Engineer: Our starting design is a 68-residue minibinder against a glutaredoxin-dependent arsenate reductase from Bacteroidota.

Target: MVVYHNPKCRKSRAGLEYVRKHDPSATVVEYIREGISPEEVKKLISMLGIRPVELVRTQEDYYRENLKDTHPSDEEWYHILAENPRLIRRPVVVSNGKAVIADPPEKAGIFFNNQ

Starting binder: MSKEEKRRHKRMKKILRKIIKILYKIDDRLLTMAEKSSSPEEKAELYAMMDIVEEMMPILQEIIGLLQ

Backbone model:
């Protein structure tokens, strides 16, 4: 299980805490500090089963000023998010080829509920 | 809106973006301190300070959004 995490974000810390309570061995990717490739963004969006814009924090100034009235292609979105990783909604929890945005944290509960 | 007003708004947005960059730098230092600390009480205080800084971000972003 992998958690894409921003430690500066309270909601991201809450989601990671929830995941680690259930899976203490969960690994962390600090995607802003480490960087994230367009290919990795594409994989996340595919596993989430969403449109790229649904991974975007639309309250961000960069989005409002540069993207709000535009229609980027999926490939353009992968590059935009890789170049501007603060735009990425977080935390993203990945398990067995599936992903969820764990905000609220309990959305990651799907990975721990085998009933 | 006049040309001069648009230039003033563009400058105001630039100033606000500089403030946001300074806040990011503050967050970086707070996070580094929290990660290095072995005191749970100190870590909690540093995360609380980051939470205060992060509360300012949407306020500044909203002000930028009101400027044209």
């Amino acid at each position: 299980m992998v958690v894409y995490h921003n430690p500066k974000c309270r909601k991201s810390r809450a989601g990671l805490e929830y995941v680690r309570k259930h899976d203490p061995s969960a690994t962390v990717v600090e995607y802003i500090r480490e960087g994230i490739s367009p290919e990795e963004v594409k994989k996340l969006i595919s596993m989430l089963g969403i449109r790229p814009v649904e991974l975007v924090r639309t309250q961000e100034d960069y989005y409002r000023e540069n993207l709000k009235d535009t229609h980027p292609s999926d490939e353009e979105w992968y590059h935009i998010l890789a170049e501007n990783p603060r735009l990425i909604r977080r935390p993203v929890v990945v398990s067995n080829g599936k992903a969820v945005i764990a905000d609220p944290p309990e959305k990651a509960g799907i990975f721990f509920n085998n009933q | 809106m006049s040309k001069e007003e648009k230039r003033r708004h563009k400058r105001m947005k630039k100033i606000l973006r500089k403030i946001i960059k300074i806040l990011y730098k503050i967050d970086d230092r707070l996070l580094t301190m929290a990660e290095k600390s072995s005191s749970p009480e100190e870590k909690a205080e540093l995360y609380a300070m980051m939470d205060i800084v992060e509360e300012m971000m949407p306020i500044l972003q909203e002000i930028i959004g009101l400027l044209q």

How does it sit?

Analyst: Every structure and outcome here is computed, not measured. Two binder helices meet the target. The binder's K13 and R17 face an acidic patch around target D61 and E65, while its D28, E35 and D51 pair with target K8, R33, R10 and R13.

Engineer: Consider R17→H with D28→S. Binder R17 forms salt bridges with target D61 and E65, and D28 with target K8. Does predicted binding rise, fall or hold?

Analyst: It falls sharply, leaving no reliable pose. Serine and a mostly neutral histidine probably give up those charge pairs, though either change could be responsible.

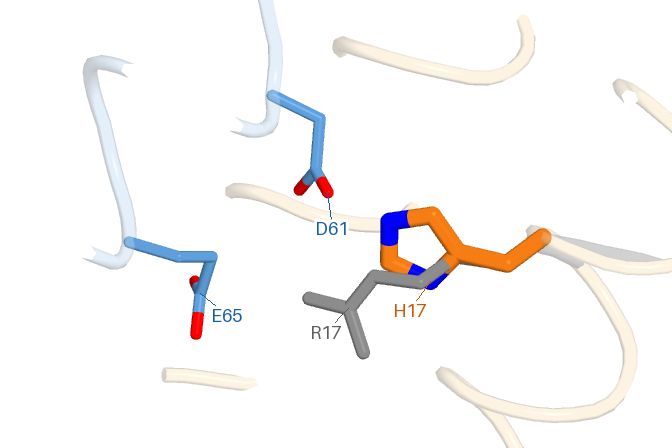
R17→H on the earlier pose near target D61 and E65, with the old side chain gray, the new orange and target residues blue. Throughout, dashed lines are the polar contacts of just the one model drawn; only those that persist from model to model count as bonds in the text.

Engineer: Is E54→L with Q61→R predicted to bind more tightly or loosely? Binder E54 grazes target K8; Q61 hydrogen-bonds to target E60 and, through backbone, R64.

Analyst: Far more loosely, with no dependable placement. Removing an acid near lysine could hurt, as could replacing glutamine's hydrogen-bonding amide.

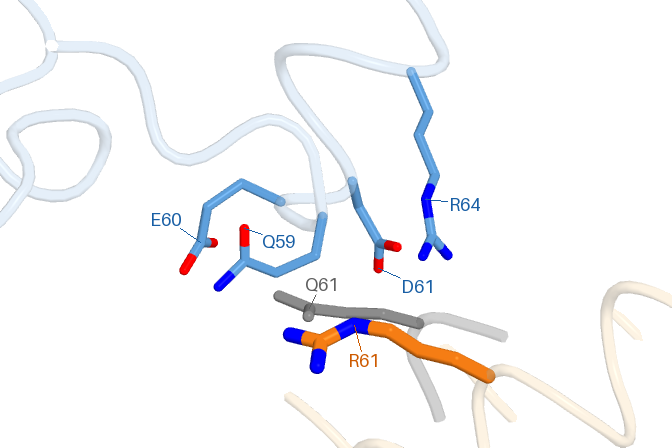
Q61→R with target Q59, E60, D61 and R64.

Engineer: Which way does predicted affinity move with L31→W and Y47→L? Binder L31 rests against target P7 and K8, and Y47 against target R13.

Analyst: Steeply downward, and the pose is uncertain. Tryptophan may be too bulky, while leucine offers no flat ring for arginine to lie against.

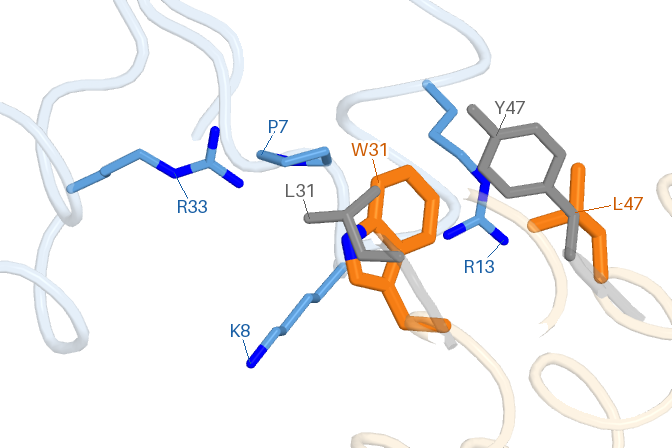
L31→W and Y47→L with target P7, K8, R13 and R33.

Engineer: What follows from Y47→F with Q61→R, at those same contacts with target R13, E60 and R64?

Analyst: Predicted binding weakens, without a trustworthy pose. Phenylalanine keeps the ring, so the missing hydroxyl or the new arginine may be the cost.

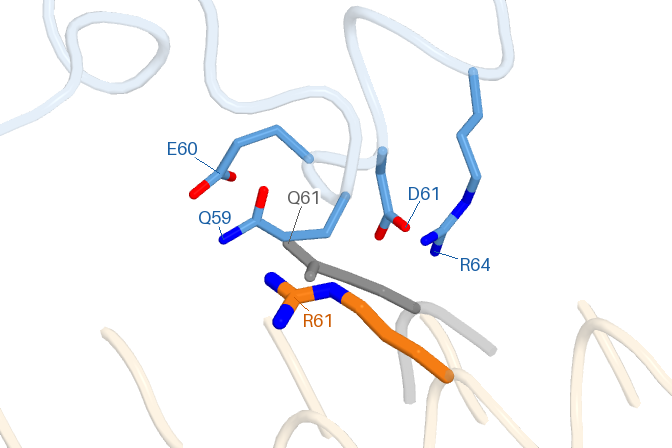
Q61→R beside target Q59, E60, D61 and R64.

Engineer: Take R17→Y with L31→F, replacing the bridges to target D61 and E65 and the leucine against target P7 and K8. Does binding hold?

Analyst: It drops greatly in the prediction, with no settled pose. Lost charge and added bulk are both plausible causes.

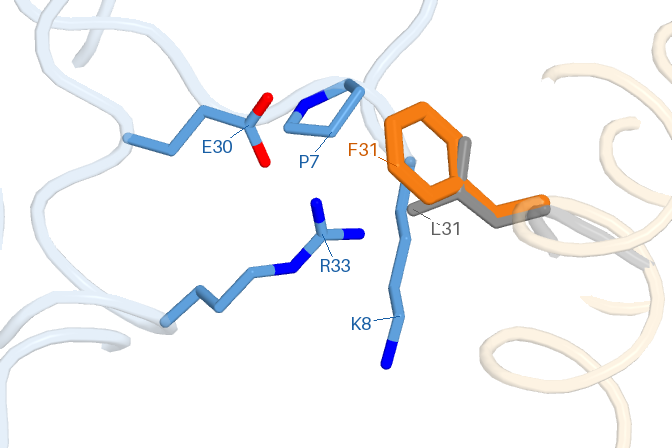
L31→F on the earlier pose, with target P7, K8, E30 and R33.

Engineer: Is K13→H with Y47→M tighter or looser? Binder K13 pairs with target E65, and Y47 leans on target R13.

Analyst: Looser, by prediction, and its placement is unclear. The mutant sheds both a positive charge and a ring, and either may matter.

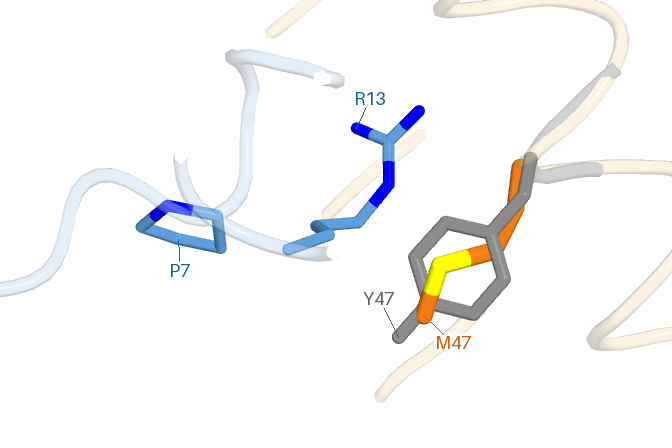
Y47→M with target P7 and R13.

Engineer: Where does affinity go with M57→I and E62→D? Binder M57 has no persistent target contact, and E62 only brushes target R64.

Analyst: Upward in the model, making this the current lead. D62 forms a salt bridge with target R64, perhaps because the shorter chain positions its carboxylate better. I57 stays off the target but could also contribute.

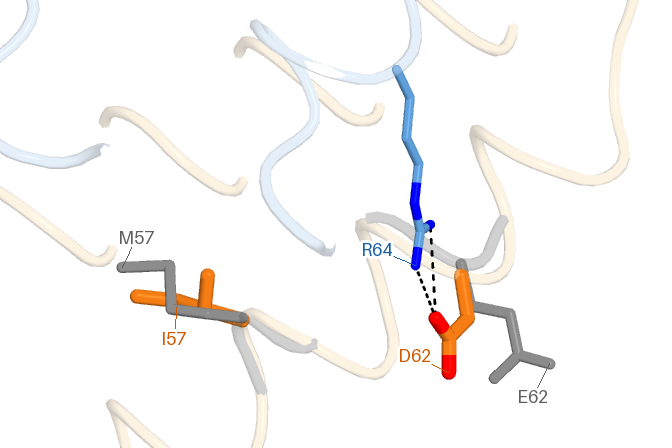
E62→D and M57→I with target R64.

Engineer: What do D27→Y and D51→W do? Binder D27 touches target K8; D51 lies against target R10 and pairs with target R13.

Analyst: Predicted binding becomes much weaker, and no clear pose emerges. Large rings replacing small acids probably suit this basic surface poorly.

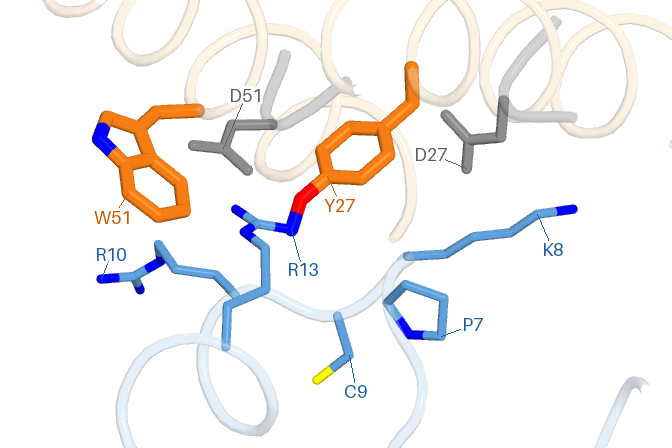
D27→Y and D51→W with target P7, K8, C9, R10 and R13.

Engineer: Consider L31→Y alone, at the contact with target P7 and K8. Does it raise, lower or preserve binding?

Analyst: It lowers predicted binding drastically, leaving the pose unresolved. This isolates position 31 and, alongside the tryptophan and phenylalanine mutants, suggests too little room for an aromatic ring.

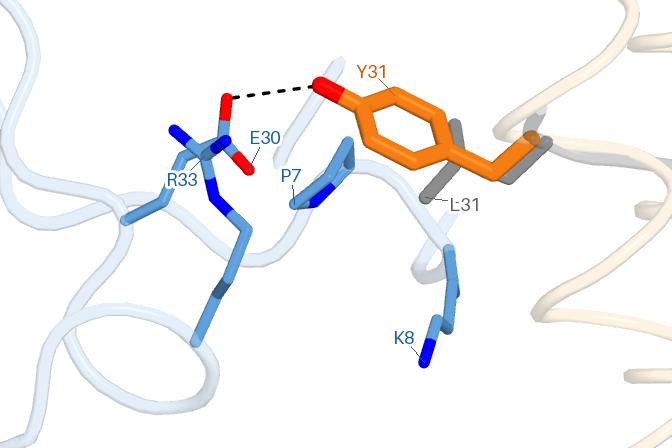
L31→Y with target P7, K8, E30 and R33.

Engineer: Is Q61→L with I64→E tighter or looser? Binder Q61 hydrogen-bonds to target E60 and R64, and I64 sits against target D61.

Analyst: Much looser in the model, with no convincing placement. Leucine's side chain cannot hydrogen-bond, and glutamate may be repelled by the target's acids.

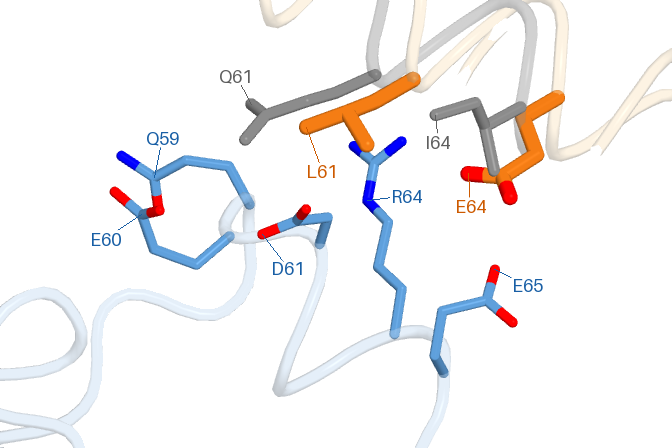
Q61→L and I64→E with target Q59, E60, D61, R64 and E65.

Engineer: Which way does affinity move with M50→L and D51→A? Binder M50 contacts target K8, and D51 contacts target R10 and R13.

Analyst: Far downward, as computed, with the pose in doubt. Both mutants lacking D51 fare badly, hinting that its charge matters, though neither changes it alone.

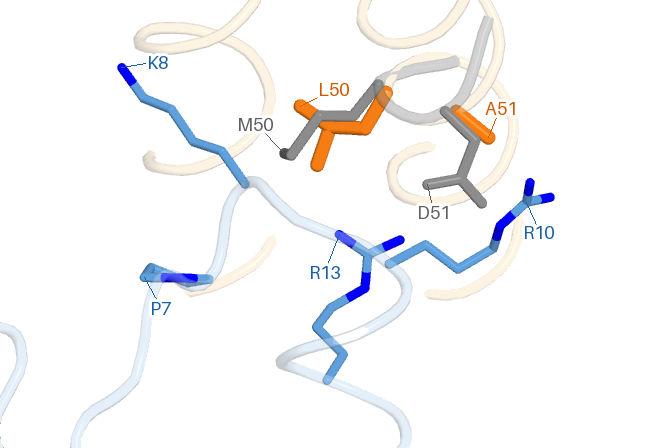
D51→A and M50→L on the earlier pose, with target P7, K8, R10 and R13.

Engineer: What comes of Y24→R with Q61→R? Binder Y24 lies along target R86, and Q61 has its hydrogen bonds to target E60 and R64.

Analyst: Predicted binding is essentially unchanged, so neither is adopted. Both arginines pair with target E60, but R24 neighbors target R86 and R61 approaches target R57. Binder I64 also loses touch with target D61. Gains and costs may cancel.

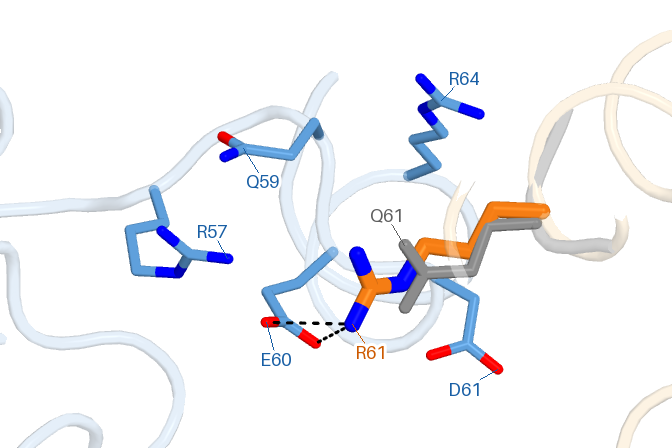
Q61→R with target R57, Q59, E60, D61 and R64.

Engineer: Now consider Y24→R alone, again replacing the ring against target R86. Does binding rise, fall or hold?

Analyst: It rises in the prediction, and this becomes the current lead. R24 still lies against target R86, and its bridge to target E60 apparently outweighs the repulsion. Binder L31 slips off target K8. The comparison suggests Q61→R offsets the benefit.

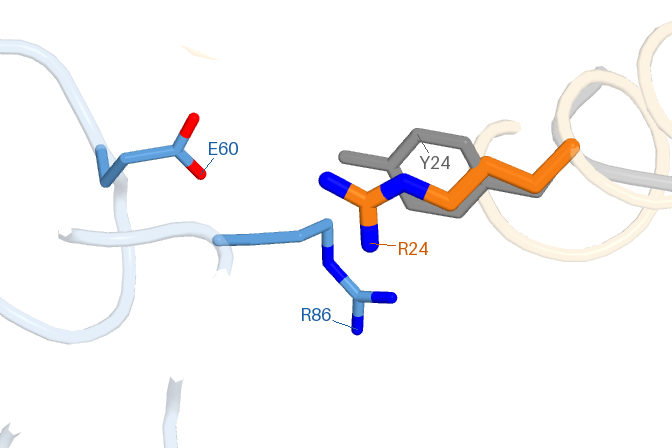
Y24→R with target E60 and R86.

Engineer: Is R17→K tighter or looser, given that arginine's bridges to target D61 and E65?

Analyst: Neither; predicted binding is similar, and R17 stays. Lysine keeps only the target E65 bridge, while binder Q61 gains a hydrogen bond to target D61. A positive charge seems sufficient here.

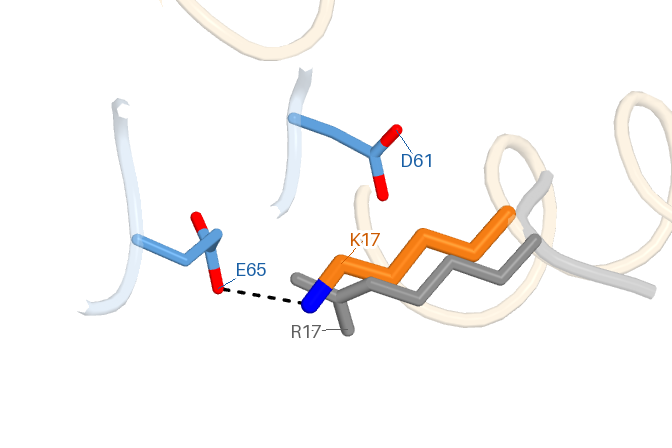
R17→K with target D61 and E65.

Engineer: Where does affinity go with K13→R and A34→V? Binder K13 pairs with target E65; A34 makes no lasting contact.

Analyst: Upward, by prediction, and both changes join the current lead. Binder R13 keeps the bridge and also nestles against target E65. Target D61 gains a bridge from binder R24 and a hydrogen bond from Q61, loses I64, and merely touches R17. Arginine's broader tip may help, but so might V34, though it stays off the target.

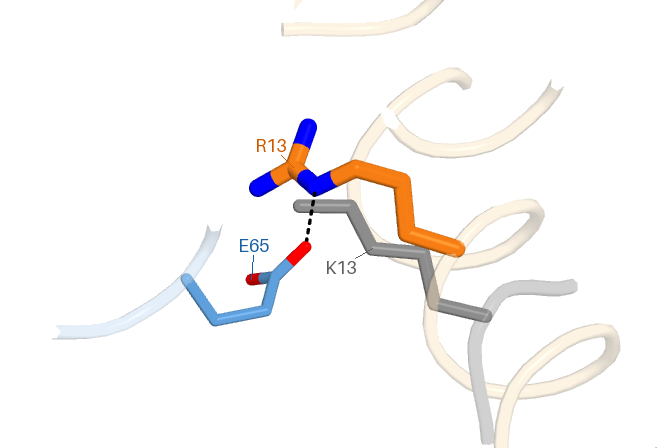
K13→R with target E65.

Engineer: What consequence do L16→A and D27→A have? Binder L16 has no regular target contact, and D27 rests on target K8.

Analyst: Predicted binding strengthens, and both are kept. A16 remains off the target, A27 only skims target K8, and binder R17 and Q68 lose contacts with target D61 and E65, respectively. The contacts don't explain the gain; alanine's preference for helices might.

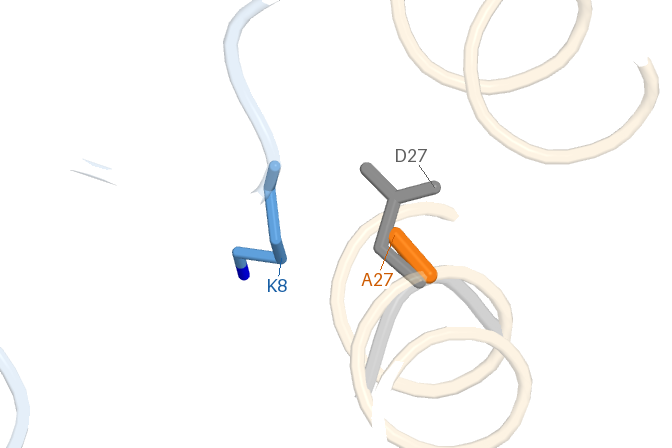
D27→A with target K8.

Engineer: Which design comes out best overall?

Analyst: That last mutant, carrying K13→R, L16→A, Y24→R, D27→A, A34→V, M57→I and E62→D. Its predicted binding is far better than the starting design's, with a confidently modelled interface.

Final binder: MSKEEKRRHKRMRKIARKIIKILRKIADRLLTMVEKSSSPEEKAELYAMMDIVEEMIPILQDIIGLLQ

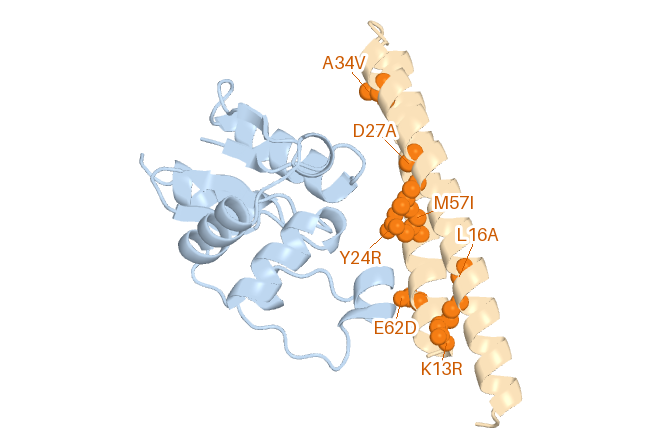
The final complex, with the target pale blue, the binder pale orange and changed side chains as orange spheres.

Engineer: So what does this target want?

Analyst: The predictions favor matching its charged patches. Target E60, D61 and E65 suit positive side chains at binder positions 13, 17 and 24, with a neutral, hydrogen-bonding glutamine at 61 and nonpolar I20 and I64 alongside. Target K8, R33, R13, R10 and R64 pair with binder D28, E35, D51, E55 and D62, respectively. Binder L31 fits against target P7, Y47 against target R13, and M50 against target K8.

The predictions argue most directly against an aromatic ring at binder position 31, and also against arginine at 61. Evidence from paired changes, which is less certain, discourages losing the charges at 13, 17, 28 or 51, replacing Y47, or putting bulk at 27 or an acid at 64.